# Worked Problems: Antibody Edits Against a Group-Specific Protein from the Bacillus cereus Group

Target, group-specific protein (Bacillus cereus group): MAVYKVEFSYDSGNSAYVLVETDMTHVQITNHFGNKLTDCAAIGYVREGQSRILALNNVTSITIALLTTAPNAVNIKDFIYYGK

Starting antibody Fv, numbered sequentially along each chain: VH: QVQLPESGPRLVKPSETLSLTCSVSGESISNDFYYWTWIRQHPGKGLEWIGNILSSGNANYSPSLKTRLTISIDTSKNQFYLRLNSATAADTAVYYCAREQDIYFVVKGSDNGFAVWGQGTTVTVSS VL: DIVMTQSPLSLPVTPGEPASISCRSSQSLVLGEDEAVLDWYLQKPGQSPQLLIYLNSNRASGVPDRFSGSGSGTYFTLKISRVEAEDVGVYYCMQDLQSPRTFGQGTKVEIK

Folding the sequences together gives this model.
């Protein structure tokens, strides 16, 4: 299991990130979220018992970095993807 | 300029419900990058985080208050609310609303943490 | 819950001299390889708290550069390089790593 910081940058200049726990390699998780940016309107997940939805329609870039310490990571299988 | 005035009754009888309103001005409460937060300060004591809410209506509560506490939001009025049931003298405090930006979000031109606070309102629970 | 413990609880200061406040957490506040997730707030007499430092070492907008934060793991320090009369009030550390967010007990800074 590895943990990645997945950061979505918006055209407003804002950004949001989620810590993602997965068995995927760096290339695999990059392709995964790259495909979701193309195919989905939003990503849903739960962190600390609180649901979050991140809209994807105004995302201009995704940055993914491997981490060594990761409290509050979300398992990639627990994401919900909302269609366009 | 963003402002967060608190309002509501300043005296609450024991066993009754403590109810407060935070009116947000200067920005929309529907911002998905902020939490809208209640914090209280007991007389002569420190600060206690009570809970927060997202514009979606998803709330998170301090475990010590969770069984009595409801936080709600009305985006059409640009307001969020605190309801604390079964009030006791231990609930006497200054109540603040605050705008919370957690570490997972970067908002252009804004600091993380609690950068914006209301002026506070004192609530006394007494017969 | 993460317990935040401040020292000292009362700090009499002389204007023009440095001051230091410490904060200890019951568990590590480090997130990934980033700075520790710890804020410092000042509550001046009769006012709401105000943000001074976020993420251990970042000064909030409008905060003078005489304020600095540092530390690691479970031990953190707020320093005022040269205390001014306007710096009196109660200082709080707070952890922003997990719910519930928790504050230290406060350090009252006053002119001696």
């Amino acid at each position: 299991m590895a943990v990645y910081k997945v950061e979505f940058s918006y055209d407003s200049g804002n950004s949001a990130y989620v810590l993602v726990e997965t068995d995927m390699t760096h290339v695999q998780i990059t392709n995964h979220f790259g495909n979701k940016l193309t195919d989905c309107a939003a990503i849903g997940y739960v962190r600390e018992g609180q649901s979050r939805i991140l809209a994807l329609n105004n995302v201009t870039s995704i940055t993914i970095a491997l981490l060594t310490t990761a409290p509050n990571a979300v398992n990639i299988k627990d994401f919900i993807y909302y269609g366009k | 300029q963003v402002q967060l005035p608190e309002s509501g009754p300043r005296l609450v009888k024991p066993s009754e419900t403590l109810s407060l309103t935070c009116s947000v001005s200067g920005e929309s409460i529907s911002n998905d990058f902020y939490y809208w937060t209640w914090i209280r300060q007991h007389p002569g004591k420190g600060l206690e985080w009570i809970g927060n809410i997202l514009s979606s209506g998803n709330a998170n509560y301090s475990p010590s208050l969770k069984t009595r506490l409801t936080i709600s939001i009305d985006t059409s009025k640009n307001q969020f609310y605190l309801r604390l049931n079964s009030a006791t003298a231990a609930d006497t405090a200054v109540y603040y609303c605050a705008r919370e930006q957690d570490i997972y979000f970067v908002v252009k031109g804004s600091d993380n943490g609690f950068a914006v606070w209301g002026q506070g309102t004192t609530v006394t629970v007494s017969s | 819950d993460i317990v935040m413990t401040q020292s000292p609880l009362s700090l009499p200061v002389t204007p023009g001299e440095p001051a230091s406040i410490s904060c200890r957490s019951s568990q590590s506040l480090v997130l990934g390889e980033d700075e520790a997730v710890l804020d410092w707030y000042l509550q001046k007499p009769g006012q709401s708290p105000q943000l001074l430092i976020y993420l251990n070492s970042n000064r909030a907008s409008g905060v003078p550069d005489r304020f600095s934060g540092s530390g690691s793991g479970t031990y953190f320090t707020l320093k005022i390089s040269r205390v001014e009369a306007e710096d009196v009030g109660v200082y709080y550390c707070m952890q922003d790593l997990q719910s519930p967010r928790t504050f230290g007990q406060g350090t009252k800074v006053e002119i001696k």

Every structure here is a computed model, and every verdict on binding is a prediction drawn from how the modelled interface is judged, not a measurement.

1. Problem: The edit is heavy Tyr104Phe, in CDR-H3. Tyr104 pairs backbone to backbone with target Tyr17, packs on Tyr17 and Arg47, and hydrogen-bonds to target Asn72. What does removing one hydroxyl do?
Solution: The edit ranks lower, and the starting design remains the incumbent. Phe104 keeps the backbone pairing and packs on target Tyr17, Leu19 and Arg47, but the bond to Asn72 is gone, as is one from the backbone of light Leu97 to the same residue. The likely reason is that phenylalanine has no polar group to offer Asn72.

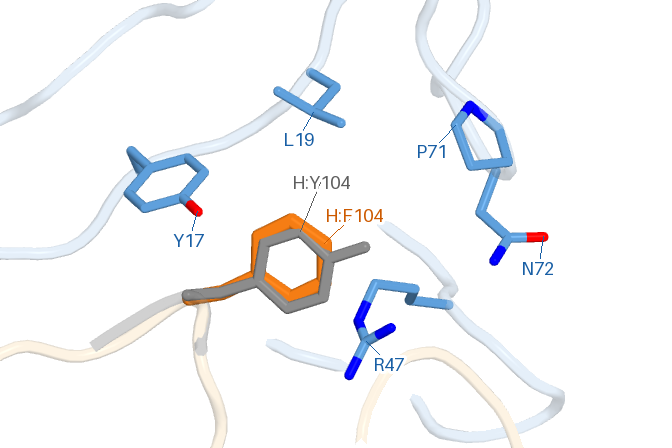
Heavy Tyr104Phe with target Tyr17, Leu19, Arg47, Pro71 and Asn72; the old side chain is gray, the new one orange and the target's residues blue. Here and below, any dashes link polar atoms that lie close in one sampled model; a bond that most other predictions lack is treated as absent in the text.

2. Problem: Heavy Tyr104Phe returns, joined by light Val30Ala in CDR-L1. Tyr104 has the contacts just described, while Val30 only grazes target Pro71. How does the pair fare?
Solution: The modelled interface deteriorates, and the incumbent stays. Phe104 again loses Asn72 while packing on Tyr17, Leu19 and Arg47, and Ala30 still only grazes Pro71. Nearby, light Leu31 no longer packs on Pro71 and light Glu33 loses its hydrogen bond to Thr68. The missing hydroxyl probably contributes, since Tyr104Phe alone also ranks lower; the share due to Ala30 is unknown.

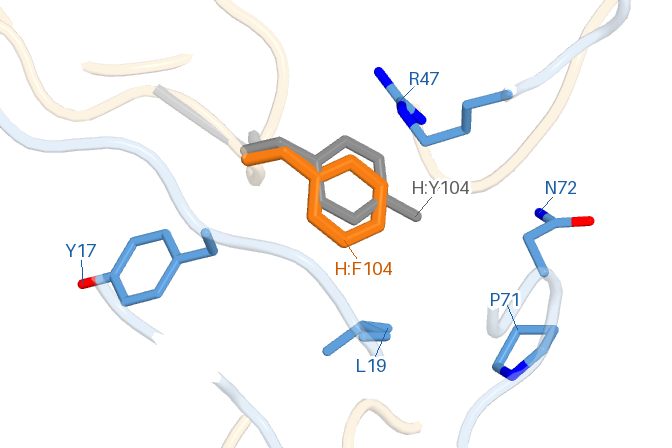
Heavy Tyr104Phe, from the paired trial, with target Tyr17, Leu19, Arg47, Pro71 and Asn72.

3. Problem: The edits are heavy Ile103Pro in CDR-H3 and light Ser99Thr in CDR-L3. The backbone of Ile103 hydrogen-bonds to target Tyr17, and the backbone of Ser99 to target Glu48. Do these bonds survive, and does the design gain?
Solution: The pair is predicted to bind more weakly, so the incumbent stays. Yet both backbone bonds survive, and Thr99 adds a side-chain hydrogen bond to Glu48. Elsewhere, heavy Tyr35 gains a hydrogen bond to Gln50 and light Leu31 packs on Tyr17. The contacts do not explain this result.

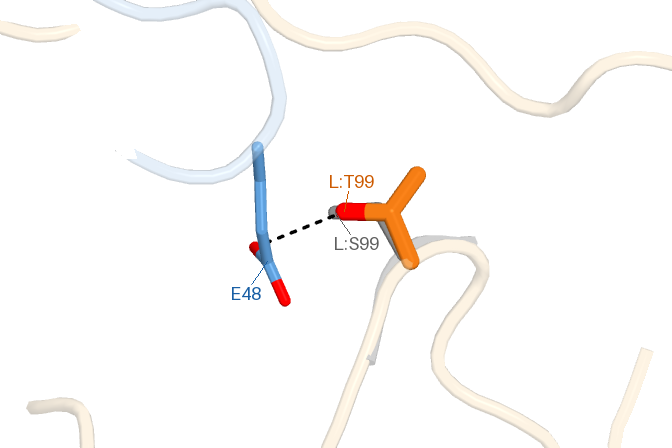
Light Ser99Thr with target Glu48.

4. Problem: The edits are heavy Lys108Leu in CDR-H3 and light Arg101Pro in CDR-L3. Lys108 packs on target Gly13 and hydrogen-bonds through its backbone to Asn14; Arg101 forms a salt bridge with target Glu48. Can uncharged side chains stand in?
Solution: The pair is computed to be strongly unfavorable, and the incumbent stays. The model does not place the variant reliably, so no new contacts can be read. One plausible cost is the salt bridge, because proline has no charge to set against Glu48, but the trial does not separate the two edits.

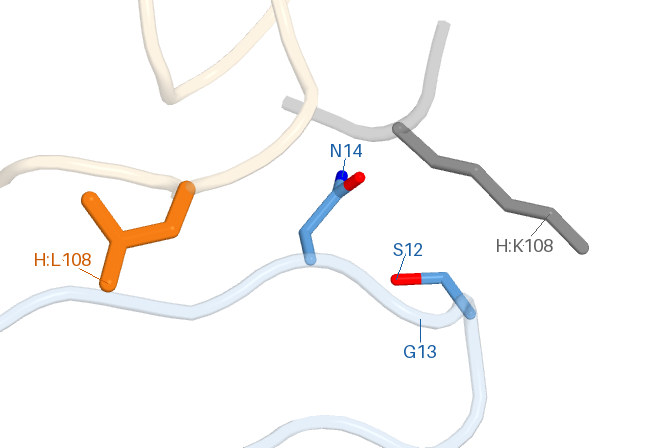
Heavy Lys108Leu, laid onto the earlier design's pose, with target Ser12, Gly13 and Asn14.

5. Problem: Two CDR-H2 edits come together: heavy Asn58Leu and heavy Asn60Glu. Asn58 hydrogen-bonds through its backbone to target Gln50, and Asn60 packs on the same glutamine. What follows from making one position greasy and the other negative?
Solution: The design ranks far lower, leaving the incumbent in place. Its docked position is too uncertain for contacts to be described. Perhaps a nonpolar and a charged side chain suit polar Gln50 less well than two neutral, polar asparagines; which edit matters more is not shown.

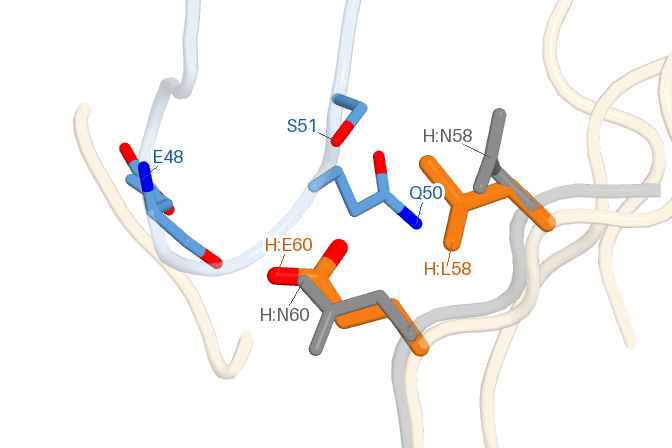
Heavy Asn58Leu and heavy Asn60Glu with target Glu48, Gln50 and Ser51.

6. Problem: The edit is light Leu31Ile, in CDR-L1. Leu31 packs on target Leu19 and Pro71. Does it matter that the side chain changes shape but not size or polarity?
Solution: The modelled interface improves, and the design with light Ile31 becomes the incumbent. Oddly, the contacts shrink: Ile31 packs on Pro71 alone, and light Glu33 loses its hydrogen bond to Thr68. The listed contacts therefore give no reason for the gain.

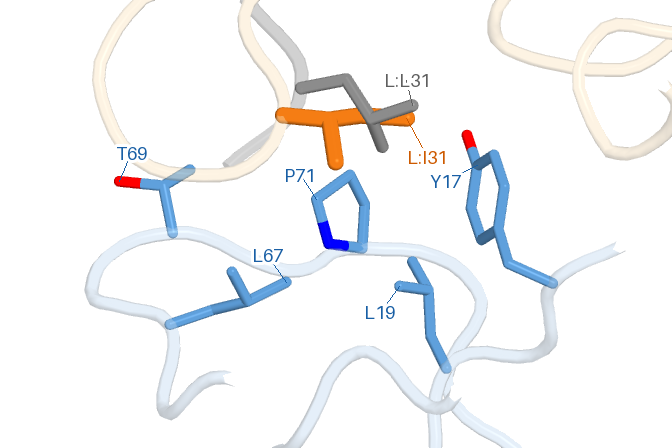
Light Leu31Ile with target Tyr17, Leu19, Leu67, Thr69 and Pro71.

7. Problem: The edits are heavy Tyr104Leu and light Glu33His, the latter in CDR-L1. In the incumbent, Tyr104 pairs with the backbone of target Tyr17, packs on Tyr17, Leu19 and Arg47, and hydrogen-bonds to Asn72. Glu33 sits near Thr68 without a firm contact. Is leucine enough at the center?
Solution: The pair is predicted to bind much more weakly, and the incumbent stays. No trustworthy placement emerges, so the new contacts remain unknown. Leucine lacks both the aromatic ring and the hydroxyl of tyrosine, which may account for part of the loss; histidine's part is not isolated.

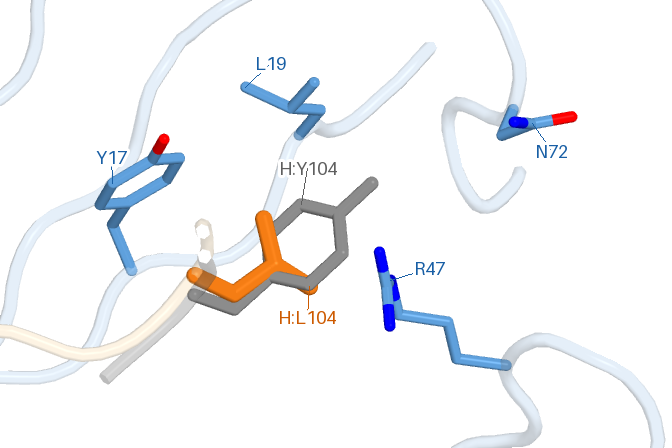
Heavy Tyr104Leu with target Tyr17, Leu19, Arg47 and Asn72.

8. Problem: The edits are heavy Asp102Glu in CDR-H3 and light Gly32Ala in CDR-L1. Asp102 lies loosely near target Arg52, while Gly32 hydrogen-bonds through its backbone to Thr68 and Thr69. What do two small extensions bring?
Solution: The result is level with the incumbent, which stays. Glu102 forms salt bridges with target Arg47 and Arg52, and Ala32 packs on Leu67 but gives up the backbone bonds of Gly32. Heavy Asn60 gains a hydrogen bond to Gln50 as heavy Asn58 loses its own; light Glu33 packs on Leu67 as light Ile31 leaves Pro71. Gains and losses may simply offset each other.

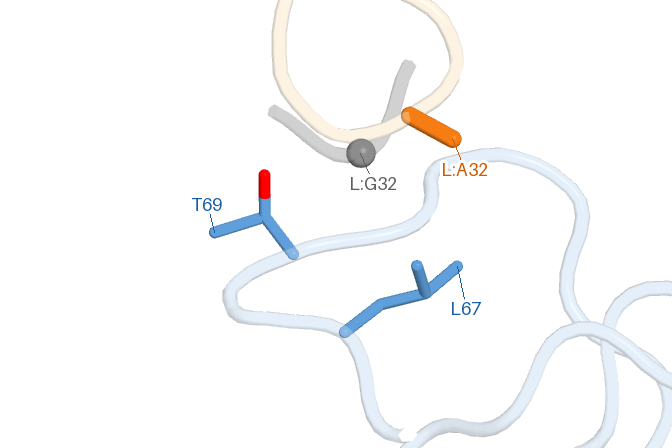
Light Gly32Ala with target Leu67 and Thr69.

9. Problem: Two CDR-L1 edits arrive together: light Val30Ile and light Gly32His. Val30 only skirts target Thr69 and Pro71, and Gly32 again offers its backbone bonds to Thr68 and Thr69. Is a ring worth more than those bonds?
Solution: The pair is computed to be favorable and becomes the incumbent. His32 packs on target Lys5, Tyr17, Leu19 and Leu67, while Ile30 stays peripheral. Light Glu33 packs on Leu67 and its side chain bonds to the backbone of Thr68; heavy Tyr35 bonds to Arg52. In exchange, the Gly32 bonds, the Tyr104 bond to Asn72, and the packing of light Ile31 and Leu97 on Pro71 disappear. The broad new contact of the histidine ring is the likelier source of the gain, though the edits are not separated.

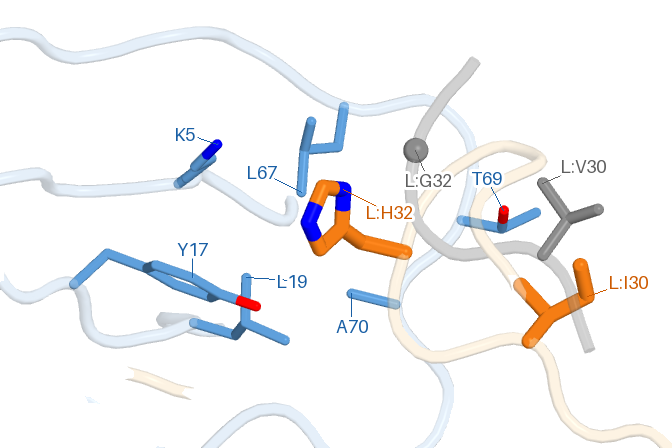
Light Gly32His and light Val30Ile with target Lys5, Tyr17, Leu19, Leu67, Thr69 and Ala70.

10. Problem: The edits are heavy Tyr104Phe and light His32Gly. Tyr104 pairs with target Tyr17 and packs on Tyr17, Leu19 and Arg47, without a bond to Asn72 in this incumbent. His32 packs on Lys5, Tyr17, Leu19 and Leu67. What happens when both are trimmed?
Solution: The design ranks far lower, and the incumbent stays. Phe104 keeps every listed contact of Tyr104, but Gly32 only brushes Leu67, Thr68 and Thr69. Light Glu33 loses its packing on Leu67 and its backbone pairing with Thr69, and light Arg101 comes near like-charged Arg47. Heavy Ile103 does gain a backbone bond to Tyr17. Losing the bulk of the histidine probably hurts, though the phenylalanine may share the blame.

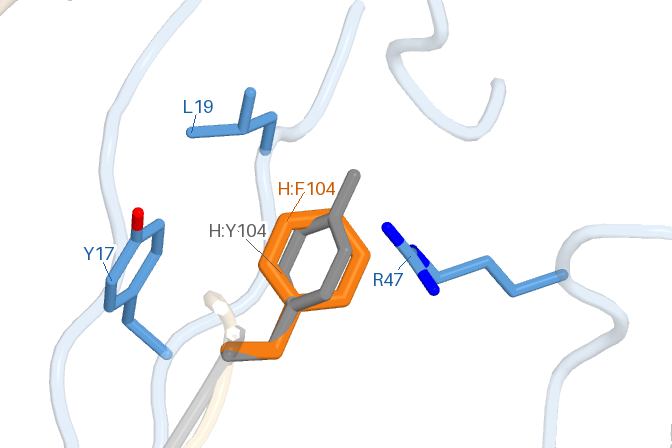
Heavy Tyr104Phe with target Tyr17, Leu19 and Arg47.

11. Problem: The edits are light Leu97His and light Gln98Lys, neighbors in CDR-L3. Leu97 lies at the margin near target Glu48 and Asn72, and Gln98 near Glu48. Does a positive charge beside a glutamate help?
Solution: The modelled interface deteriorates sharply, and the incumbent stays. His97 and Lys98 remain marginal. Farther off, light His32 stops packing on Lys5 and Tyr17, and heavy Leu54 on Arg52, while heavy Tyr35 gains a hydrogen bond to Gln50. Charge alone would suggest that lysine suits Glu48, so the local contacts do not account for so large a drop.

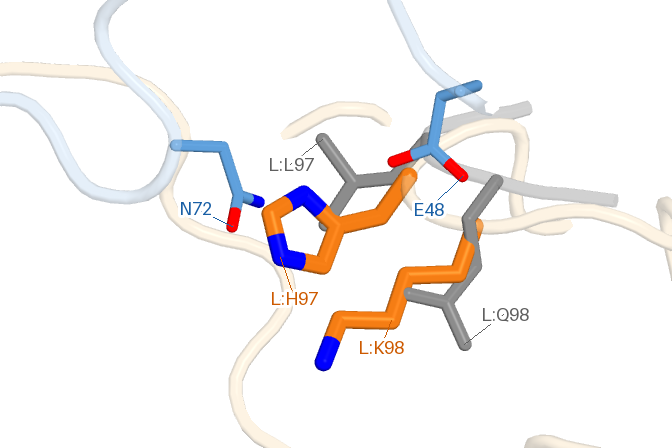
Light Leu97His and light Gln98Lys with target Glu48 and Asn72.

12. Problem: The edits are heavy Tyr35Val in CDR-H1 and heavy Ile103Pro in CDR-H3. Tyr35 hydrogen-bonds to target Arg52, and Ile103 merely approaches Tyr17. Can the design afford to lose the tyrosine's bond?
Solution: The pair is predicted to bind more tightly and becomes the incumbent. Val35 only nears Arg52, but the backbone of Pro103 hydrogen-bonds to Tyr17 and heavy Asn52 gains a hydrogen bond to Gln50; heavy Lys108 stops packing on Gly13. The new bonds may outweigh the lost one. Neither edit can take the credit, since Ile103Pro ranked lower in its earlier pairing with light Ser99Thr.

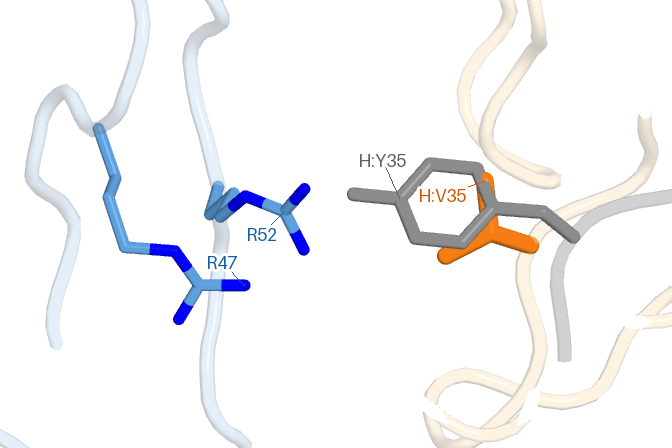
Heavy Tyr35Val with target Arg47 and Arg52.

13. Problem: The edit is heavy Tyr104Trp. Tyr104 pairs with the backbone of target Tyr17 and packs on Tyr17, Leu19 and Arg47. Does a larger aromatic ring system do better?
Solution: It ranks far lower, and the incumbent stays. Trp104 keeps the pairing and the packing on Tyr17 and Arg47 but loses Leu19, and light Glu33 loses its bonds to the backbones of Thr68 and Thr69. Tryptophan is probably too bulky for this spot.

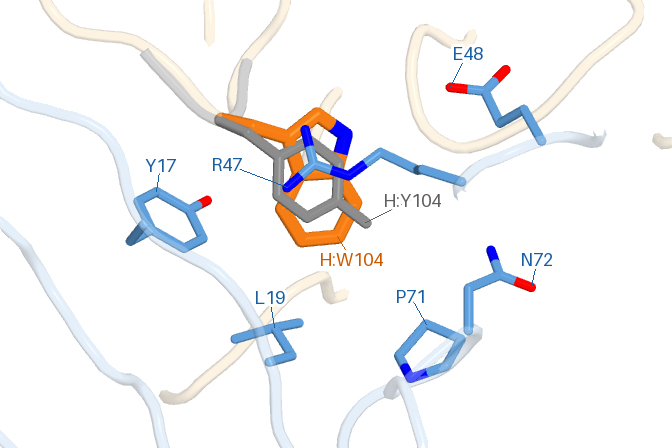
Heavy Tyr104Trp with target Tyr17, Leu19, Arg47, Glu48, Pro71 and Asn72.

14. Problem: The edits are heavy Leu54Asp in CDR-H2 and heavy Phe105Ala in CDR-H3. The binder's Leu54 packs on target Gln50 and Arg52; Phe105 packs on target Ala16 and the target's own Leu54. Could a charge facing Arg52 make up for lost bulk?
Solution: The pair is computed to be highly unfavorable, and the incumbent stays. Asp54 holds no steady contact, and Ala105 only skims Ser15, Ala16 and Tyr17. The loss of nonpolar bulk at both positions is the likely reason, with no way to divide it between them.

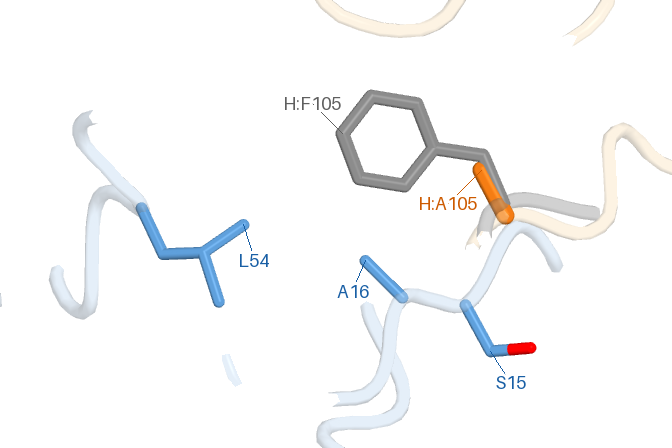
Heavy Phe105Ala with target Ser15, Ala16 and Leu54.

15. Problem: The edit is light Ile30Val, in CDR-L1. Ile30 only grazes target Pro71. Is the extra carbon needed?
Solution: The prediction barely moves, and the incumbent stays. Val30 skirts Thr69 and Pro71. So small a change in size at the margin probably has little to act on.

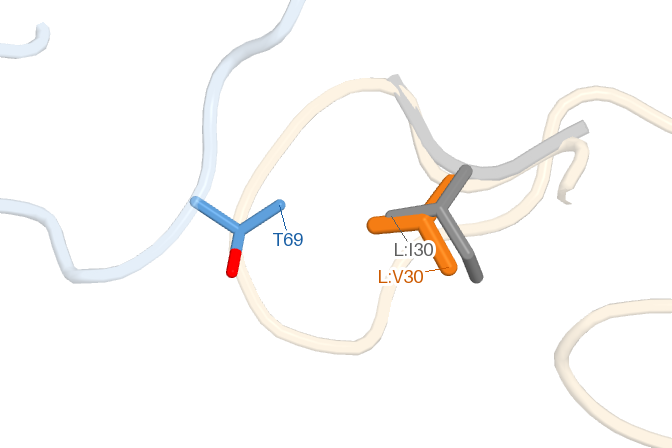
Light Ile30Val with target Thr69.

16. Problem: The edits are heavy Asn60Lys and heavy Tyr104Ser. Asn60 packs on target Gln50, and Tyr104 pairs with Tyr17 while packing on Tyr17, Leu19 and Arg47. Will the backbone pairing suffice without the ring?
Solution: The pair ranks lower, and the incumbent stays. Lys60 still packs on Gln50. Ser104 keeps the pairing and some packing on Tyr17 but loses Leu19 and Arg47, and heavy Asp102 comes near like-charged Glu48. Serine is probably too small to fill the tyrosine's place, though lysine's effect is not isolated.

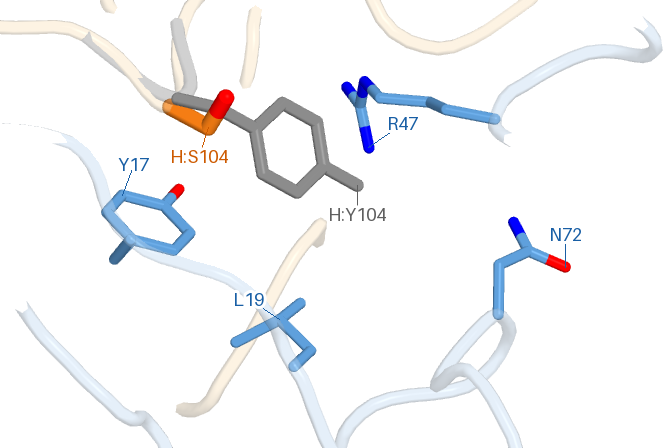
Heavy Tyr104Ser with target Tyr17, Leu19, Arg47 and Asn72.

17. Problem: The edits are heavy Tyr104Arg and light Ser99Asp. Tyr104 has the contacts given in the previous trial, and Ser99 hydrogen-bonds to target Glu48 through both backbone and side chain. What do two new charges do here?
Solution: The modelled interface deteriorates severely, and the incumbent stays. The variant cannot be placed with confidence, so its contacts are unknown. Like charges offer a likely reason: arginine would replace a residue that packs on Arg47, and aspartate one that bonds to Glu48.

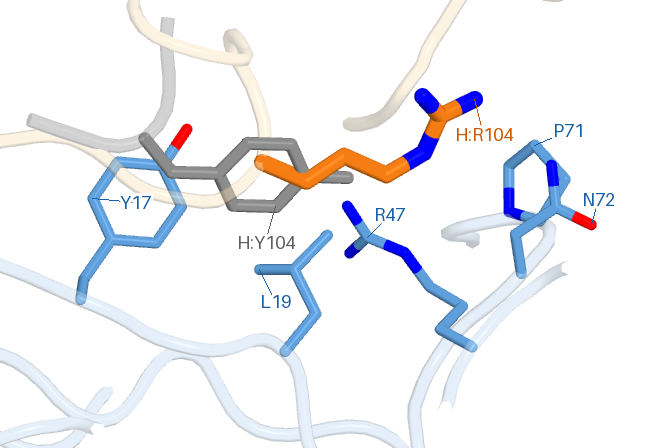
Heavy Tyr104Arg with target Tyr17, Leu19, Arg47, Pro71 and Asn72.

The best design overall is the incumbent from trial 12. It carries light Val30Ile, Leu31Ile and Gly32His with heavy Tyr35Val and Ile103Pro, and it is predicted to bind far more tightly than the start.

Best design: VH: QVQLPESGPRLVKPSETLSLTCSVSGESISNDFYVWTWIRQHPGKGLEWIGNILSSGNANYSPSLKTRLTISIDTSKNQFYLRLNSATAADTAVYYCAREQDPYFVVKGSDNGFAVWGQGTTVTVSS VL: DIVMTQSPLSLPVTPGEPASISCRSSQSLIIHEDEAVLDWYLQKPGQSPQLLIYLNSNRASGVPDRFSGSGSGTYFTLKISRVEAEDVGVYYCMQDLQSPRTFGQGTKVEIK

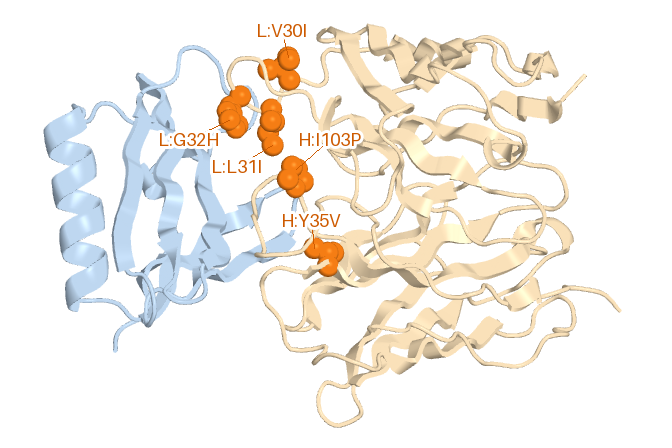
The whole final complex, with the target pale blue, the binder pale orange, and the side chains that differ from the start as orange spheres.

What does this target want from a binder? The predictions favor tyrosine at heavy 104, against target Tyr17, Leu19 and Arg47: phenylalanine and tryptophan rank lower even alone, and leucine, serine and arginine do so in pairs. Beside it, light 32 seems to reward a broad ring such as histidine, though that edit never stands alone. Nonpolar bulk at heavy 54 and 105 appears worth keeping, as do neutral, polar asparagines at heavy 52, 58 and 60 around Gln50. Opposite charges suit the rest: an acid at heavy 102 for Arg47 and Arg52, where aspartate and glutamate look equally usable, and arginine at light 101 for Glu48, with a small hydroxyl residue at light 99. Isoleucine is favored at light 31, while light 30 tolerates valine or isoleucine. Proline at heavy 103 does well only alongside Val35, so its value depends on context or partner. The predictions advise against like charges near Arg47 or Glu48, and against altering light 97 and 98 together, even though their contacts look slight.